Engineer: The target is a bacterial rhodanese domain-containing protein.

Target sequence: MQSVSRNQTRQMMDEKNDLVVIEALSEESFNDFHLPNAVNVPLNDDFAEEIQQTIPDKETPVLVYCMDAECHASEKAGQKMEELGYANVFDYEAGKMDWKEAGLPISS

Starting antibody Fv: VH: EVQLEESGPELVRPGTSVKISCKASGYTFTNKSMGWVKQRPGHGFEWIGDINPRLGKTTNNEKFRGKAILTADTSSSTAYMQLSSLTSEDSAVYFCARLRHMEYSMEYWGQGTSVTVSS VL: DIVLTQAAFSNPVTLGASASISCRSSKSLLNVLGYNSLYWYLQKPGQSPQLLIYQASNRASGAPDRFSGSGSGTDFTLRISRVEAEDVGVYYCAQGVGRTTTFGGGTKLEIK

Here is the predicted structure of the unmutated complex.
Amino acid sequence: MQSVSRNQTRQMMDEKNDLVVIEALSEESFNDFHLPNAVNVPLNDDFAEEIQQTIPDKETPVLVYCMDAECHASEKAGQKMEELGYANVFDYEAGKMDWKEAGLPISS
Amino acid sequence: EVQLEESGPELVRPGTSVKISCKASGYTFTNKSMGWVKQRPGHGFEWIGDINPRLGKTTNNEKFRGKAILTADTSSSTAYMQLSSLTSEDSAVYFCARLRHMEYSMEYWGQGTSVTVSS
Amino acid sequence: DIVLTQAAFSNPVTLGASASISCRSSKSLLNVLGYNSLYWYLQKPGQSPQLLIYQASNRASGAPDRFSGSGSGTDFTLRISRVEAEDVGVYYCAQGVGRTTTFGGGTKLEIK
Repeated sequence: MQSVSRNQTRQMMDEKNDLVVIEALSEESFNDFHLPNAVNVPLNDDFAEEIQQTIPDKETPVLVYCMDAECHASEKAGQKMEELGYANVFDYEAGKMDWKEAGLPISS
Repeated sequence: EVQLEESGPELVRPGTSVKISCKASGYTFTNKSMGWVKQRPGHGFEWIGDINPRLGKTTNNEKFRGKAILTADTSSSTAYMQLSSLTSEDSAVYFCARLRHMEYSMEYWGQGTSVTVSS
Repeated sequence: DIVLTQAAFSNPVTLGASASISCRSSKSLLNVLGYNSLYWYLQKPGQSPQLLIYQASNRASGAPDRFSGSGSGTDFTLRISRVEAEDVGVYYCAQGVGRTTTFGGGTKLEIK
């Protein structure tokens, strides 16, 4: 699992047609705001089943994020994905607060 | 095994349109993006664009803006390219190709569709 | 705007000898994730292209092991050891840095 910066995240989102962006937070947090085109898969007991239904191809590139640098949900979600066999998992550790504070586009 | 079967040769008149199909088998169609390239003698290959069939999202070469429209039908596992306002410069062999993730390398190719524009 | 330059013809080679084909890029092909986005294709006469090498040096599935790729940044080489008659065709390099793909002009391999 590779950690990625804000700039790497932005470039991957612009350049990779197959990239799936996953927010590993609650539905309430996702509805508040999220990265453009992100899909919400909360890190809960159903995560393993839900992520495999959402992304059935284990070679699909996946970027996971959560709230901020103090949030570990994206790291844990990414580790679970690697255990499930996902080959291309990236962790945007600085999270959606870093994205928003940089003035980048958000959705809700 | 992965197979991409393109529609047959087209002989068309200038100013018309043509729609080329690329039917995929041997993998789950929505898992991989499909690219399109043009080959003319003496001009090599030109990338036209690609489509993510799950999202319907396209990335297009600016040179082909307004010329080529890429679509996909997930129910039939078929990608399409429509070429419009045809001129003799559009006479070429057109390939579809399945892309590798993270990079735009073309891992599996269709057999090619010959388009001939003549009056 | 990335231009890939190839010579139109390789030096003719005898069967069983080695051949090298060069590709030069106008800009670095190293992407933001740290790999070179350079690919090699072979188009045999009357056939569709086939992927031989991806990420500059990784051999594609189905490519014979006598094909190898090397290079970094702007200068890349495809090497063919023990050339066989079936290797006749045009070899294209291609790049996928960023949102666009471009191809070199192709190098025709000739057997003497």

Analyst: All structures and binding effects here are computed from modelled interfaces, not measured.

Engineer: Numbering sequentially along each chain, with H: for heavy, L: for light and no prefix for the target, what do L:V32A and L:L33M do?

Analyst: They are predicted to stabilize the complex, and become the incumbent. In CDR-L1, the smaller L:Ala32 trades a backbone hydrogen bond to Gln8 for one to Glu15. L:Met33 keeps leucine's contacts with Met12 and Phe90 and also reaches Asn17 and Pro61. The pose shifts, costing some bonds but giving Lys16 a salt bridge to H:Asp50 and contact with H:Trp47. Neither mutation can be credited alone.

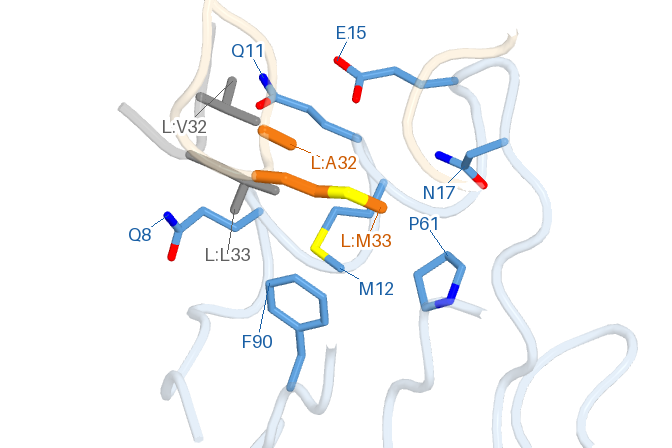
L:V32A and L:L33M near Gln8, Met12, Glu15 and Phe90, with old side chains gray, new ones orange and target residues blue. The close-ups each come from a single predicted structure, whose polar contacts are dashed; some don't hold up in repeat predictions, and the text doesn't count them.

Engineer: What about H:N31F, H:I51Y, H:L55M and L:M33Y?

Analyst: This variant is a better predicted binder, and all four carry forward. H:Phe31 in CDR-H1 covers Pro56 as well as Asp57. L:Tyr33 lies against Met12 and Phe90 and hydrogen-bonds to Asn17, plausibly suiting a greasy patch with a polar rim. The two CDR-H2 positions make no lasting target contact before or after.

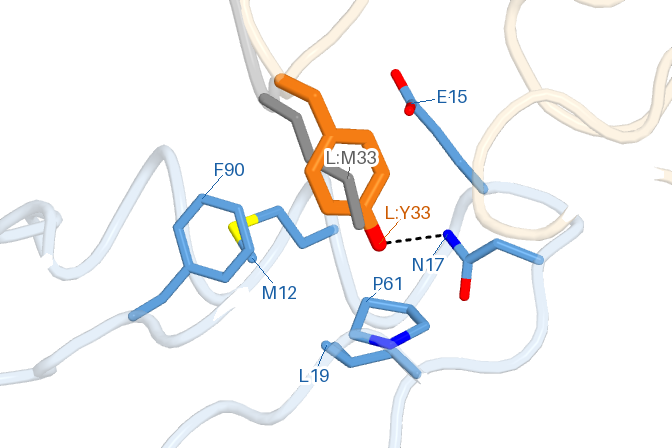
L:M33Y beside Met12, Asn17 and Phe90.

Engineer: And H:N52Y, H:H101N and L:G98W?

Analyst: They rank worse, so the incumbent stays. In CDR-H3, H:His101 hydrogen-bonds to Asp18 and Asp57 and rests along Glu59, Thr60 and Pro61; asparagine keeps only Asp18 and Glu59. In CDR-L3, L:Trp98 touches Gln11 but loses glycine's backbone bond to Lys16. The pose moves and the H:Asp50 salt bridge breaks. These losses seem to outweigh H:Tyr52's new packing on Asn17 and Asp18.

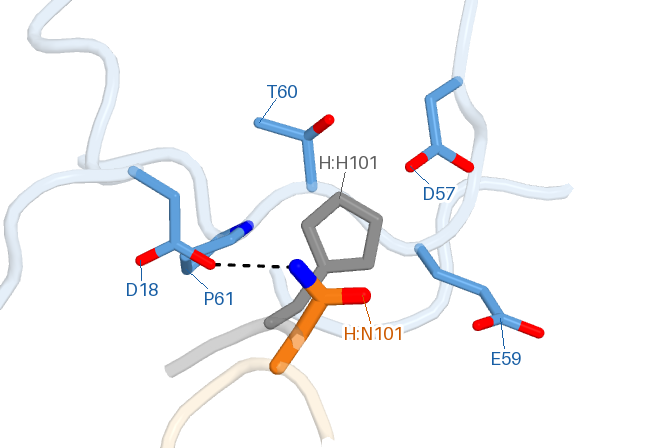
H:H101N with Asp18, Asp57, Glu59 and Pro61.

Engineer: How do H:F31L and L:G98A fare?

Analyst: They are expected to reduce affinity sharply. H:Leu31 still meets Pro56 and Asp57, but L:Ala98 loses the backbone bond to Lys16, which also parts from H:Trp47 and H:Asp50 as the pose shifts. Perhaps even a methyl group disturbs this loop, though the leucine may contribute.

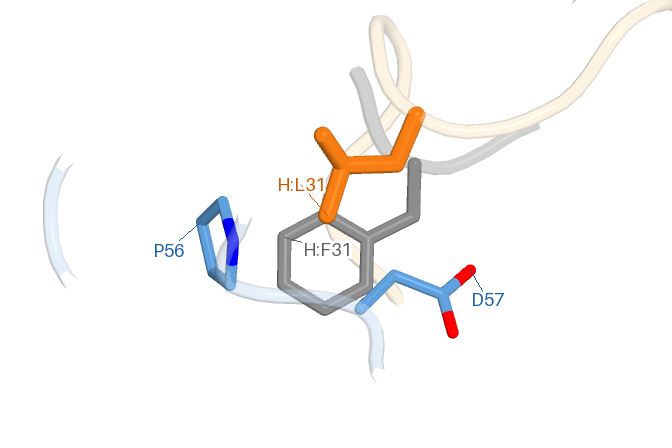
H:F31L against Pro56 and Asp57.

Engineer: Suppose H:F31L comes with H:H101F, H:Y104R and L:Y33L.

Analyst: That is a far poorer predicted binder, with no reliable placement from which to read new contacts. Phenylalanine cannot make H:His101's side-chain hydrogen bonds, and the aromatic rings at H:31, H:104 and L:33 all go, including the one lying along Lys16, Asn17 and Asp18. Any of these could matter.

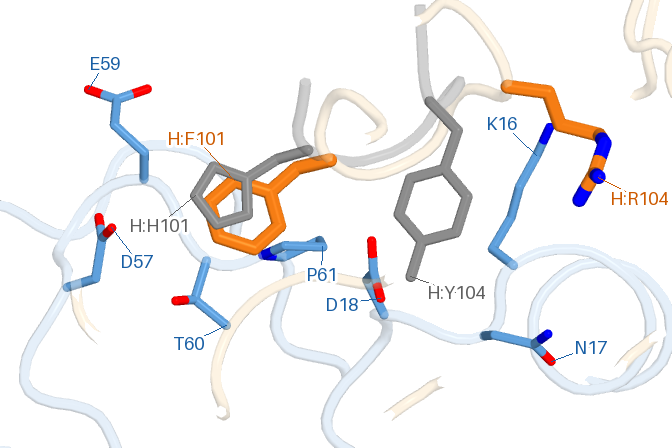
H:H101F and H:Y104R with Lys16, Asn17, Asp18 and Asp57.

Engineer: What does L:R99K do alone?

Analyst: It is predicted to boost binding, and joins the incumbent. Lysine keeps the positive charge and the contact with Asp14, but here lacks arginine's hydrogen bond to that residue's backbone. L:Tyr33 also loses some packing on Asn17. The contacts don't explain the gain.

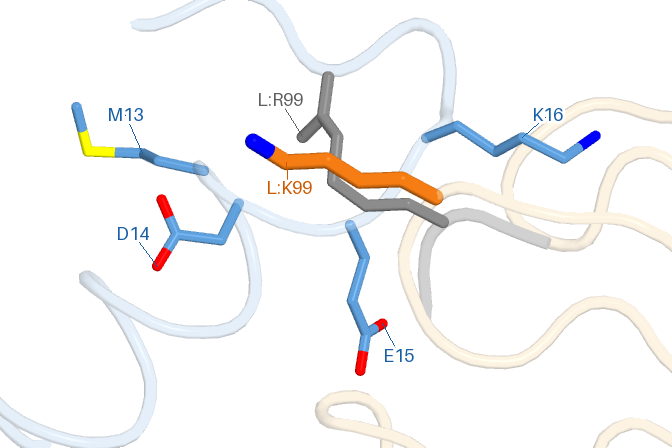
L:R99K next to Asp14, Glu15 and Lys16.

Engineer: Next, H:D50S, L:Y33H and L:G98T?

Analyst: These are predicted to destabilize the complex severely, and the binding geometry becomes uncertain. Serine removes the charge that pairs with Lys16, and threonine replaces the glycine bonded to its backbone, so both holds may suffer. Histidine also offers Met12 and Phe90 a smaller, more polar ring.

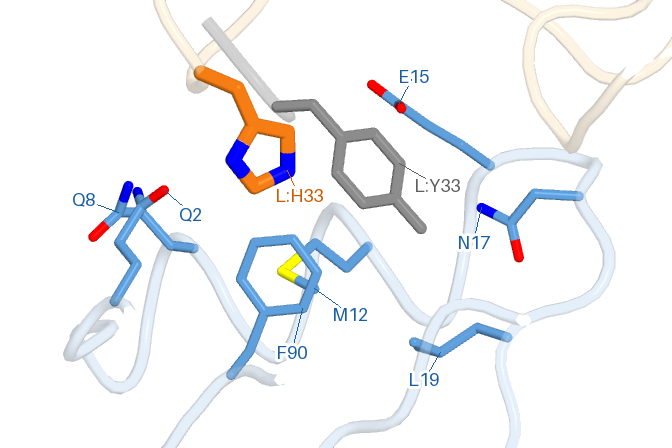
L:Y33H, overlaid on the earlier design's pose, near Met12, Asn17 and Phe90.

Engineer: And L:T100Y by itself?

Analyst: It ranks far worse. Threonine and tyrosine alike only graze Lys16, so the contacts give no explanation. The bulky ring might alter the shape of CDR-L3, but that is conjecture.

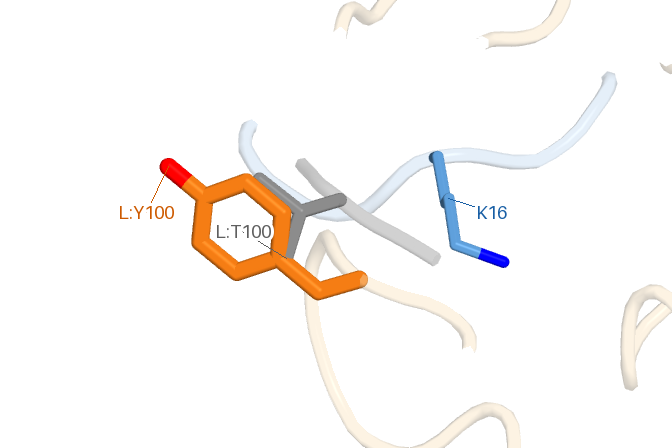
L:T100Y beside Lys16.

Engineer: What happens with H:Y104F, L:L30V and L:G96S?

Analyst: The trio is expected to enhance affinity and becomes the incumbent. H:Phe104 keeps the contacts with Lys16, Asn17 and Asp18, suggesting that the hydroxyl is dispensable. L:Ser96 now brushes Lys16, while L:30 stays off the target. Elsewhere H:Lys32 regains a salt bridge to Asp57, and L:Lys99 loses its packing on Asp14. Which mutation helps is unresolved.

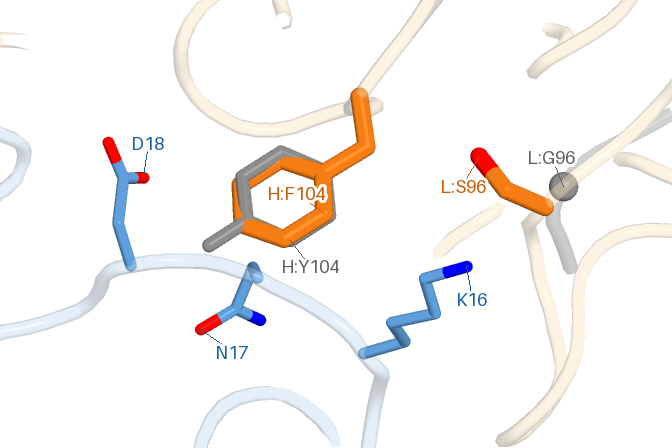
H:Y104F and L:G96S around Lys16, Asn17 and Asp18.

Engineer: How about H:F31Y, H:D50K, H:H101D and H:F104L?

Analyst: They are predicted to diminish binding greatly, leaving no trustworthy pose. Charge repulsion is a likely reason: H:Lys50 would face Lys16, and H:Asp101 would sit among Asp18, Asp57 and Glu59. The effects of the added hydroxyl at H:31 and the lost ring at H:104 cannot be separated out.

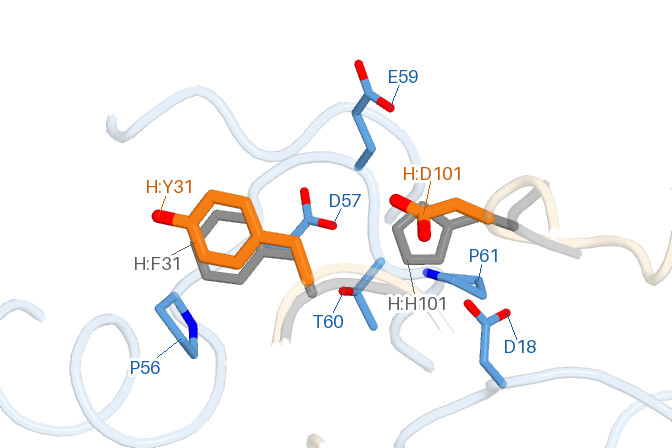
H:H101D and H:F31Y, overlaid on the earlier design's pose, near Asp18, Pro56, Asp57 and Glu59.

Engineer: What of H:R54L, H:M102L and L:T100Y?

Analyst: This is a poorer predicted binder. In CDR-H3, H:Leu102 keeps the backbone bond to Asp18 and the contacts with Pro61 and Asn88, but misses Phe90, perhaps lacking methionine's reach. The faint contacts of H:Arg54 with Asp18 and Val20, and of L:Thr100 with Lys16, disappear too.

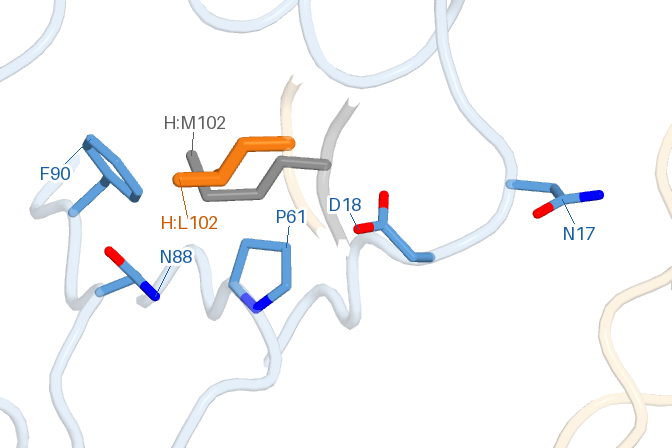
H:M102L with Asp18, Pro61, Asn88 and Phe90.

Engineer: And H:R54L and H:M102L with H:E103P?

Analyst: That ranks worse than the incumbent. H:Leu102 retains only Asn88, and H:Leu54 just skims Thr54 and Pro56. H:103 has no stable target contact either way, though proline may constrain the neighbouring backbone. New hydrogen bonds from H:Ser33 and H:Asn52 to Asp18 apparently fail to compensate.

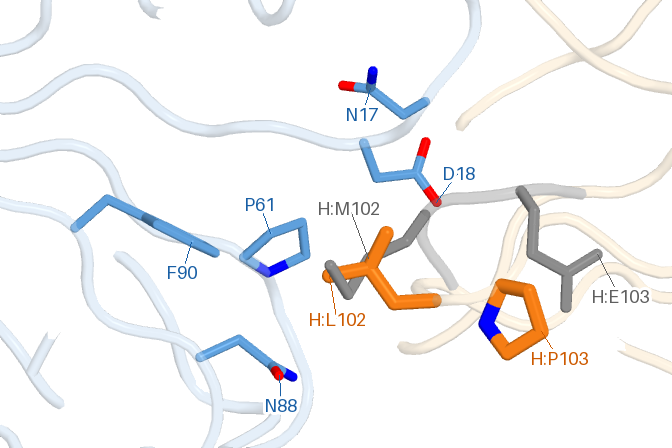
H:M102L and H:E103P near Asp18, Pro61, Asn88 and Phe90.

Engineer: What follows from H:F31Y, H:K32Q, L:S96K and L:T101E?

Analyst: They are expected to reduce affinity markedly, and the antibody has no dependable placement. Glutamine cannot form H:Lys32's salt bridges to Asp57 and Glu59. L:Lys96 would put a like charge near Lys16, while L:Glu101 replaces a threonine that hydrogen-bonds to it. No single cause is isolated.

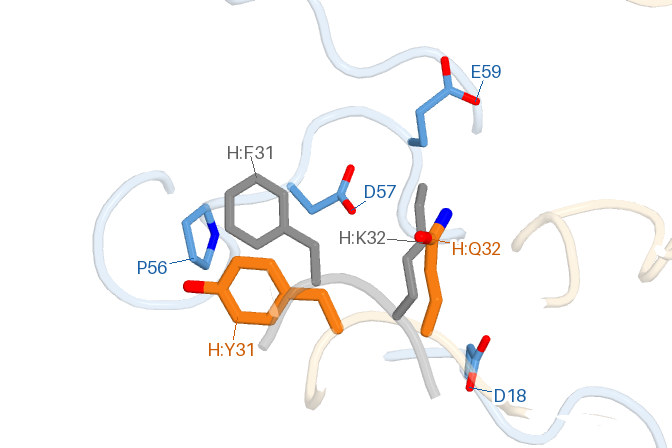
H:F31Y and H:K32Q by Pro56, Asp57 and Glu59.

Engineer: Take just H:R54L and H:M102L.

Analyst: The pair is predicted to destabilize the complex. H:Leu102 holds Asp18 and Pro61 but loses Asn88 and Phe90, and the salt bridge from H:Lys32 to Asp57 breaks. Leucine has missed Phe90 each time, although always alongside H:R54L.

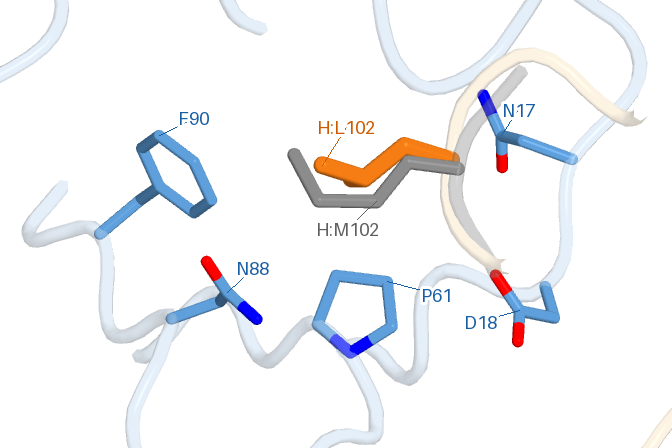
H:M102L facing Pro61, Asn88 and Phe90.

Engineer: Then what does H:R54L do alone?

Analyst: It is predicted to diminish binding, so the earlier declines cannot simply be blamed on H:M102L. This CDR-H2 arginine only lightly meets Asp18 and Val20; leucine makes no lasting contact, and H:Lys32 again lets go of Asp57. The positive charge may help near this acidic surface even without a direct salt bridge.

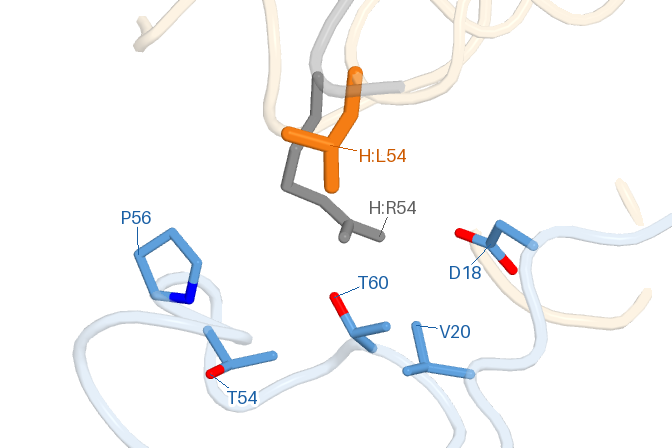
H:R54L near Asp18, Val20 and Pro56.

Engineer: And H:R54L with L:T100Y?

Analyst: It ranks worse. H:Leu54 now rests against Pro56, which seems not to make up for the arginine, and L:Tyr100 only brushes Lys16. The drop is milder than for L:T100Y alone on an earlier incumbent, a difference these contacts leave unexplained.

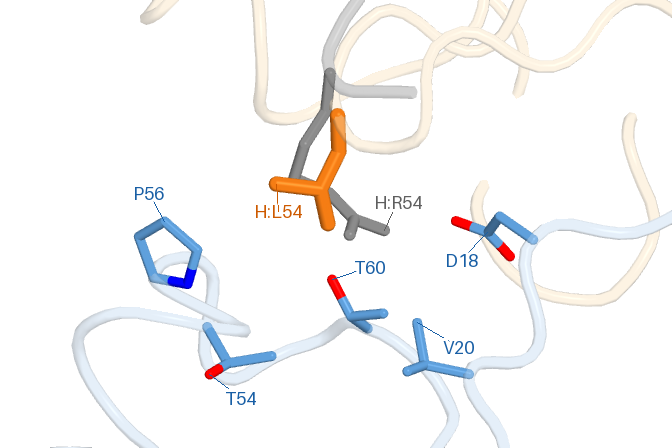
H:R54L with Asp18, Thr54 and Pro56.

Engineer: Which design comes out best overall?

Analyst: The incumbent that took up H:Y104F, L:L30V and L:G96S. It also carries H:N31F, H:I51Y, H:L55M, L:V32A, L:L33Y and L:R99K, and is a far better predicted binder than the start, with a confidently modelled interface.

Final sequence: VH: EVQLEESGPELVRPGTSVKISCKASGYTFTFKSMGWVKQRPGHGFEWIGDYNPRMGKTTNNEKFRGKAILTADTSSSTAYMQLSSLTSEDSAVYFCARLRHMEFSMEYWGQGTSVTVSS VL: DIVLTQAAFSNPVTLGASASISCRSSKSLVNAYGYNSLYWYLQKPGQSPQLLIYQASNRASGAPDRFSGSGSGTDFTLRISRVEAEDVGVYYCAQSVGKTTTFGGGTKLEIK

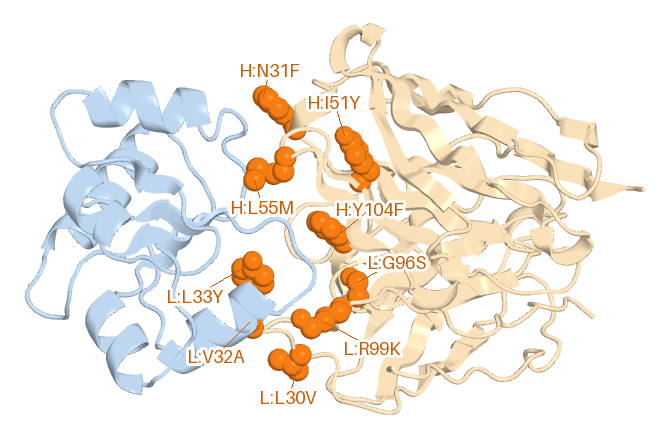
The whole final complex, with the target pale blue, the binder pale orange and side chains that differ from the start as orange spheres.

Engineer: What does this target want from a binder?

Analyst: The predictions favor holding Lys16 from several sides: an acid at H:50, packing from H:Trp47 and H:Phe104, and hydrogen bonds from L:Thr101 and the backbone of L:Gly98. The acidic surface of Asp18, Asp57 and Glu59 suits positive charges and hydrogen-bond donors, namely H:Lys32, H:His101 and, more loosely, H:Arg54. Near Asp14, L:99 does better as lysine than as arginine.

For packing, they favor a small residue at L:32, tyrosine at L:33 against Met12 and Phe90, phenylalanine at H:31 over Pro56, and methionine at H:102 reaching Pro61, Asn88 and Phe90. Many of these preferences rest on combined mutations, so they remain inferences.

The predictions argue against leucine at H:54 and tyrosine at L:100, each tested alone. Less directly, they warn against giving L:98 a side chain, removing the charges at H:32 or H:50, and placing like charges opposite Lys16 or the acidic surface.